Client: The target is DNA damage-inducible protein I from Morganellaceae.

Target sequence: MLRIEILFDKNALQKPTDVMLHALEAEIQRKLSPQYPDMVTRVAFSSSQRINISGTKLTQDKARIEEILEEIWQDDGWLPEQNLED

Starting minibinder: SRAARRRVIFMVQLIEALFRSFEVPDEARRAFRRFKRRRRSRRRLRRLRRRLRRILRRWRAARRA

Computed backbone of the complex, before any changes:
Amino acid sequence: MLRIEILFDKNALQKPTDVMLHALEAEIQRKLSPQYPDMVTRVAFSSSQRINISGTKLTQDKARIEEILEEIWQDDGWLPEQNLED
Amino acid sequence: SRAARRRVIFMVQLIEALFRSFEVPDEARRAFRRFKRRRRSRRRLRRLRRRLRRILRRWRAARRA
């Protein structure tokens, strides 16, 4: 079972909003669930910034997953149009 | 605007998490470090993303060969 965890610094001056975290979780699911339908995704705060990928046995699967995750930052159109006042 | 700035900050944080967690070439790390030293803007972030895309594609192709 593929597990992807993305951790943001809980002490950052401008932390992502919950809306942004949920949008990221949804985008990860959208990109990976066709190939890994039972995957679990967690986007949360922690003491450091990391991406943890676990639950895959193959090194080449990890590299492919990393390539797909890199595509997420290439386009920010998956982020909601957040309100200017939020 | 605040919303636009928040999006830029979030995307930078995501790139940072990727670079801390994935193996990336030194050229990409240097480009990101240079970007972080300057005032962050949507225009500069767009340029950074295009540059990183080119660097990473070349690097991954070279490793497969």

Consultant: All the structures and outcomes here are computed predictions, untested by experiment.

Client: Does the swap Q13D render the binder less effective at binding the target?

Consultant: No, it is predicted to be about equally effective. The glutamine, in the binder's first helix, touches target F8 and P16 and hydrogen-bonds to the backbone of Q14. The shorter aspartate keeps only F8 of these, but its own backbone gains a hydrogen bond to target Q49, which may compensate. The starting design remains our template, the best so far.

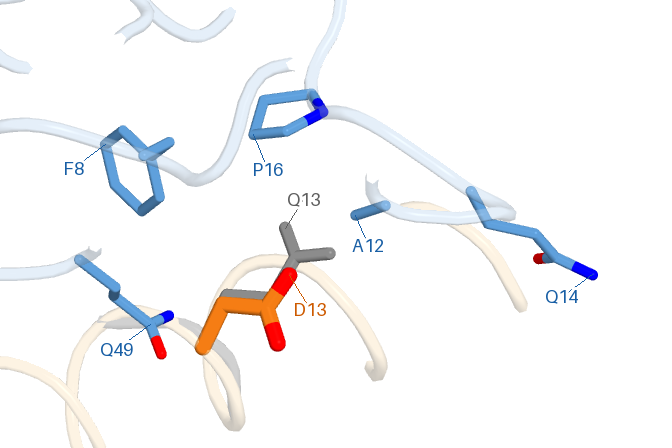
Q13D beside target F8, Q14, P16 and Q49, with the old side chain gray, the new one orange and target residues blue. These views use one predicted model apiece and draw its polar contacts as dashes; only those that persist from model to model count as bonds in the text.

Client: Are L14M and F22L together likely to make the binder stickier?

Consultant: No, this mutant is predicted to be far less sticky. In the first helix, methionine keeps the leucine's target partners, F8, L24, W73 and W78. In the loop that follows, however, binder F22 lies against target I51, I53, E66 and L69, while leucine reaches only E66. Leucine is also nonpolar, but it lacks the reach and broad face of a phenyl ring. The lost hydrophobic contact is the likelier cause, though neither swap is isolated.

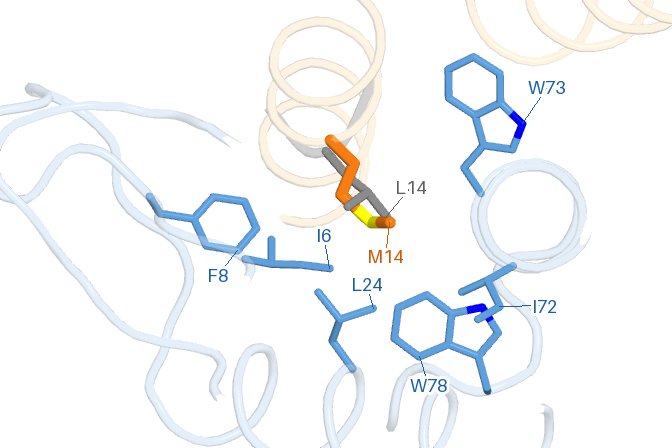
L14M among target F8, L24, W73 and W78.

Client: Can A3Q with F10L be regarded as beneficial for engaging the target?

Consultant: No, the pair is modelled as detrimental. Binder position 3, near the start of the first helix, trades target L84 for E81, Q82 and a hydrogen bond to the P80 backbone. Binder F10, two turns along, nestles among target F8, P16, M20, L24, W78 and L79, and leucine no longer reaches L24. It may underfill this hydrophobic patch, but either swap could be responsible.

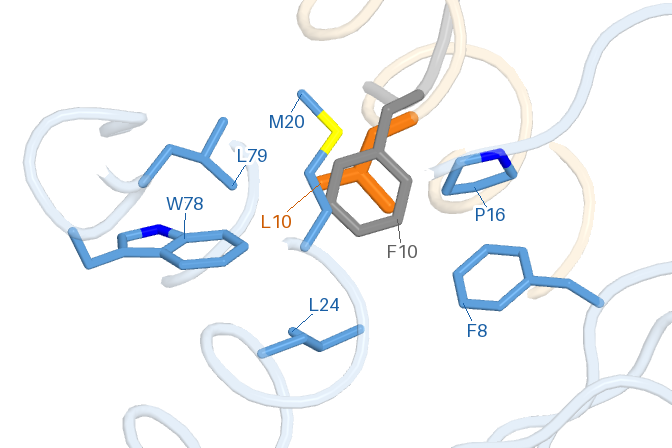
F10L with target F8, P16, M20, L24, W78 and L79.

Client: If we introduce E16G and F22D, should we expect an improvement?

Consultant: No, expect a steep decline. In the template, E16 rests against target Q49 and binder F22 covers a largely nonpolar patch. The mutant cannot be placed reliably on the target, so its contacts are unknown. Plausibly, glycine's flexible backbone loosens the first helix while aspartate brings charge to a greasy surface.

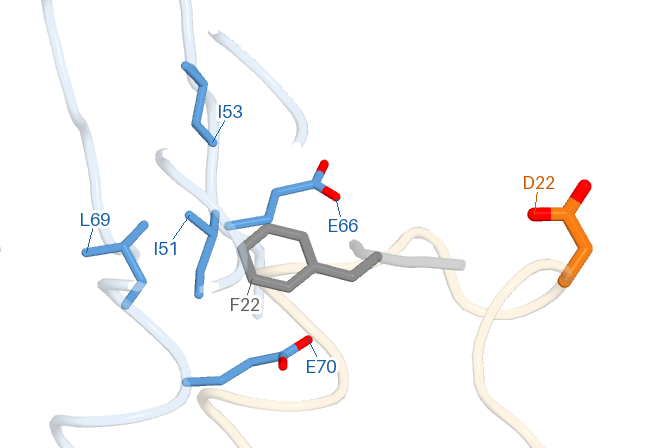
F22D, laid onto the template's pose, near target I51, I53, E66 and L69.

Client: Do I9A and L52D give better affinity than the template has?

Consultant: No, poorer predicted affinity. Alanine still meets target Q14, as the first-helix isoleucine does. In the binder's third helix, L52 has no stable target contact, whereas aspartate sits against target W73. Binder E16 and R20 also lose target Q49. A negative charge beside the tryptophan ring could be costly, and aspartate generally supports a helix less well than leucine, though the swaps' effects cannot be separated.

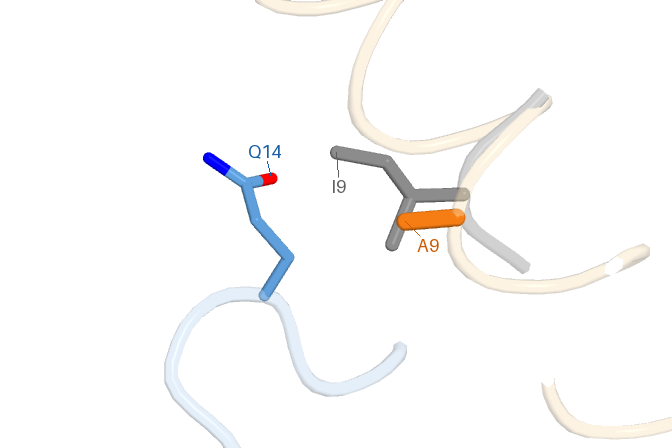
I9A next to target Q14.

Client: Explain how M11I changes binding.

Consultant: It boosts predicted binding, so this mutant becomes the template. The first-helix methionine touches target W73 and D76, while isoleucine touches D76 and L79. Binder L14 also gains target I6, binder L18 gains target L69, and binder R49 adds a backbone hydrogen bond to target Q74. The shorter, branched side chain may let its neighbours settle closer.

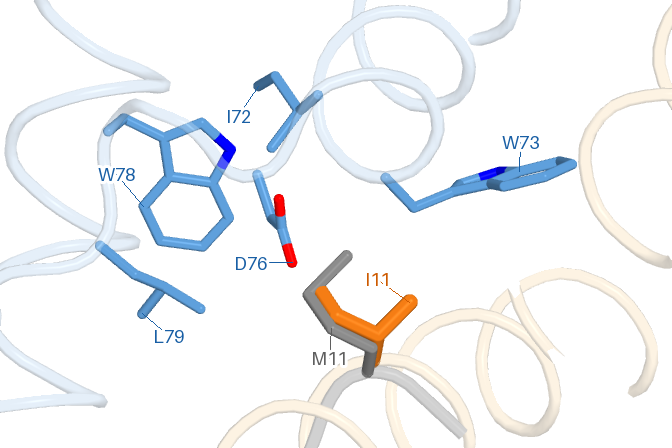
M11I with target W73, D76 and L79.

Client: Does L14N render the binder less effective?

Consultant: Yes, it is predicted to bind less effectively. The leucine lies among target I6, L24 and W73. Asparagine touches target F8 and hydrogen-bonds to W73, but gives up I6 and L24, and the adjacent binder I15 comes away from target W73. The new bond probably cannot repay the cost of burying a polar amide in such oily surroundings.

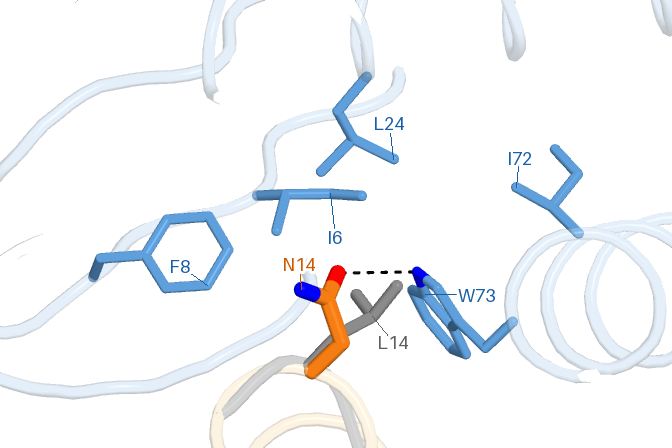
L14N among target I6, F8, L24 and W73.

Client: Are R7W and Q13A likely to make it stickier?

Consultant: No, it is expected to be much less sticky. Binder R7, in the first helix, forms a salt bridge with target D76 and hydrogen-bonds to the backbone of D76, L79 and P80. The uncharged tryptophan stays against D76 and L79 without those bonds. Alanine loses target P16 and the bond to Q14. Since Q13D sheds those at little cost on the earlier template, losing the arginine is the stronger suspect.

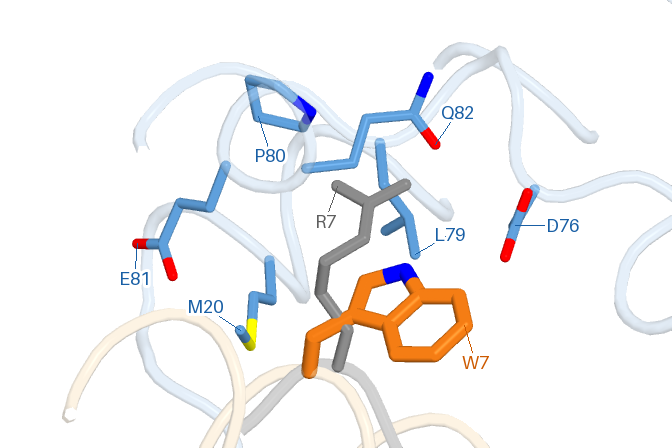
R7W beside target D76, L79 and P80.

Client: Can L18T be regarded as beneficial?

Consultant: Yes, it is modelled as highly beneficial and joins M11I in the template. This first-helix leucine presses against target I51, L69 and W73, which threonine only grazes. Elsewhere, binder R7 gains packing with target D76, binder A17 meets target Q49, and binder R49 hydrogen-bonds to the target's W73 backbone. The binder may be reseating, but the contacts do not really explain so large a gain.

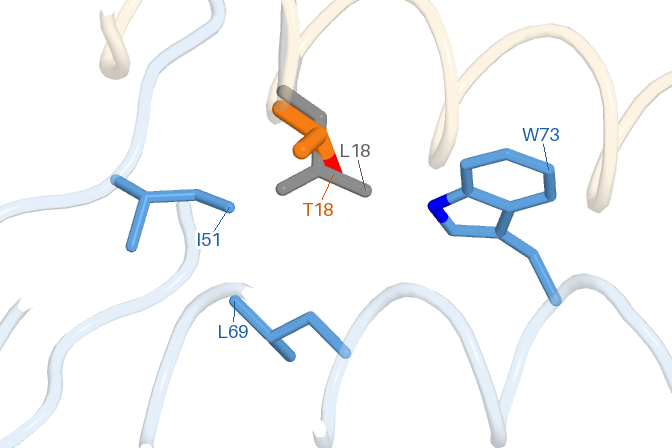
L18T facing target I51, L69 and W73.

Client: If we introduce R49K, should we expect the binder to improve?

Consultant: No, expect no meaningful change, so the template keeps arginine. At this third-helix position, lysine preserves the salt bridge to target D76 and the contacts with W73 and Q74, adding a hydrogen bond to the Q74 backbone. Both side chains are long, flexible and positive, and either seems to serve.

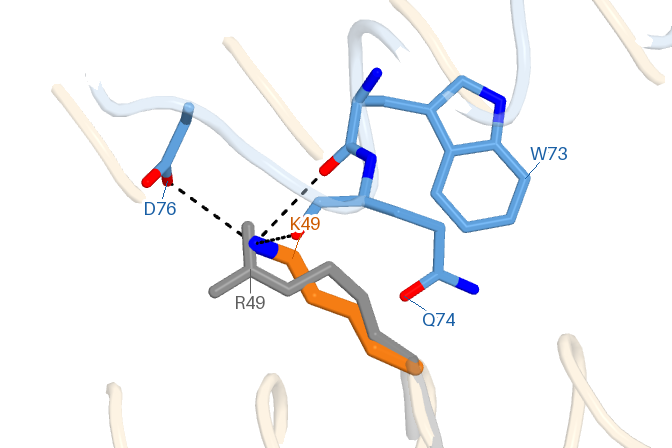
R49K near target W73, Q74 and D76.

Client: Do R5Y and F22Q give better affinity than the template has?

Consultant: No, far poorer computed affinity. Binder position 5, early in the first helix, only brushes target Q14 either way. Glutamine at 22 hydrogen-bonds to target E70 but abandons I51, I53, E66 and L69, and binder S21 loses its bond to the target's I51 backbone. This again suggests that the phenyl ring anchors the loop, although it never changes alone.

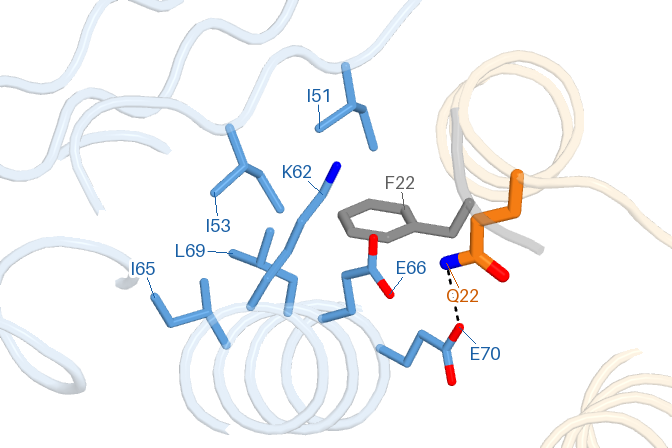
F22Q with target I51, I53, E66, L69 and E70.

Client: Briefly, how does I9E change binding?

Consultant: It leaves predicted binding about as is. Glutamate leans on target Q14 just as isoleucine does, with small shifts elsewhere. This first-helix position is probably exposed enough for a charge to stay hydrated.

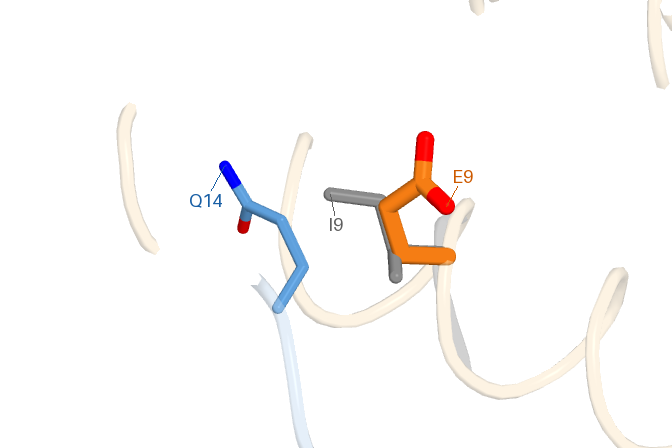
I9E alongside target Q14.

Client: Do T18Y and R49K together render the binder less effective?

Consultant: No, it is predicted to be more effective, and both swaps enter the template. Where threonine makes only glancing contact, tyrosine lies against target I51, E66, L69, E70 and W73 and hydrogen-bonds to the E66 backbone. Lysine keeps the salt bridge to target D76. As R49K alone changes little, tyrosine probably supplies the gain. Bulk cannot be the whole reason, since leucine fares worse than threonine; a hydroxyl may suit this partly polar spot.

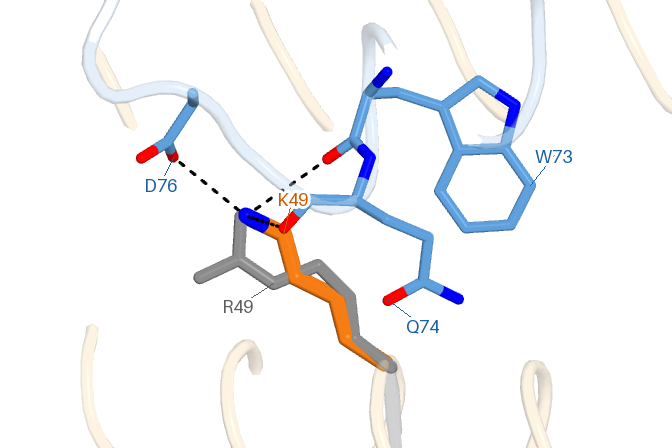
R49K in the double mutant, beside target W73, Q74 and D76.

Client: Is I9M likely to make the binder stickier?

Consultant: No, predicted stickiness is about unchanged. Methionine only skims target Q14, which isoleucine meets more fully. Together with I9E, this suggests that little depends on this side chain.

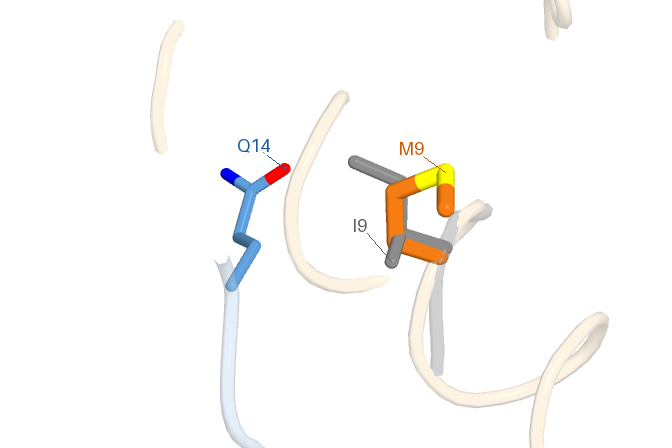
I9M near target Q14.

Client: Can F19V be regarded as beneficial for engagement?

Consultant: No, it is modelled as inconsequential. Binder F19, late in the first helix, scarcely reaches target W73, and valine makes no lasting contact. A large ring that covers so little of the target seems to leave little to lose.

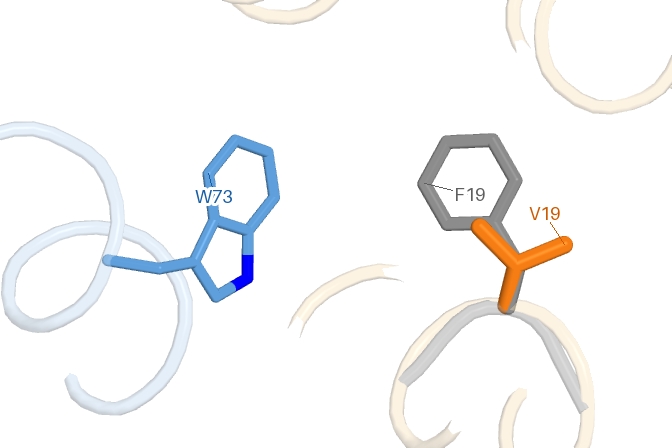
F19V with target W73.

Client: If we introduce K49L, should we expect an improvement?

Consultant: No, expect a decline. Leucine touches target W73 and Q74 and keeps its own backbone's hydrogen bond to Q74. It loses lysine's salt bridge to target D76 and its side-chain bonds to the target backbone. With arginine and lysine about equal, a positive hydrogen-bond donor appears to be what matters.

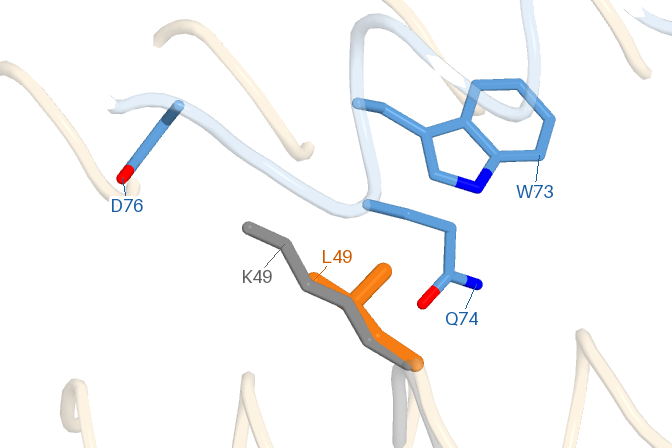
K49L beside target W73, Q74 and D76.

Client: Which design comes out best overall?

Consultant: The one carrying M11I, L18Y (by way of threonine) and R49K. It is predicted to bind far better than the start, with a confidently modelled interface.

Final sequence: SRAARRRVIFIVQLIEAYFRSFEVPDEARRAFRRFKRRRRSRRRLRRLKRRLRRILRRWRAARRA

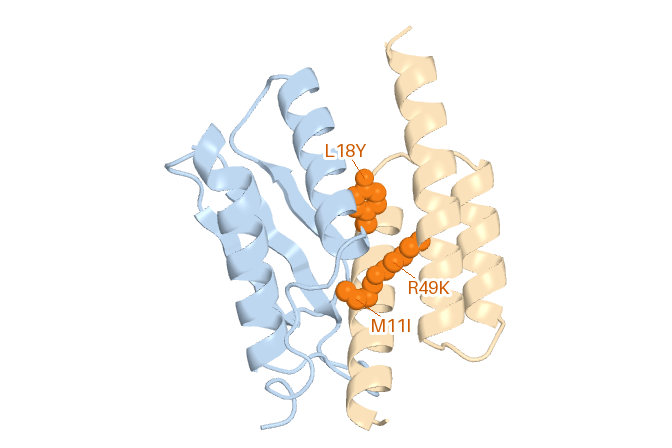
The final complex, target pale blue and binder pale orange, with the side chains changed by M11I, L18Y and R49K as orange spheres.

Client: So what does this target want from a binder?

Consultant: The predictions favor a hydrophobic face along the binder's first helix and the loop after it. Binder F10 and L14 cover the patch around target F8 and L24, binder I11 meets target L79, and binder F22 covers target I51, I53 and L69. At binder position 18, tyrosine is preferred, then threonine, then leucine.

They also favor positive side chains near target D76: arginine at binder position 7, and lysine or arginine at 49. Binder positions 9, 13 and 19 tolerate the single swaps tried.

The predictions argue against asparagine at binder position 14 and leucine at 49. Replacing binder R7, F10 or F22, or putting aspartate at 52, also looks risky, though that evidence comes only from paired swaps.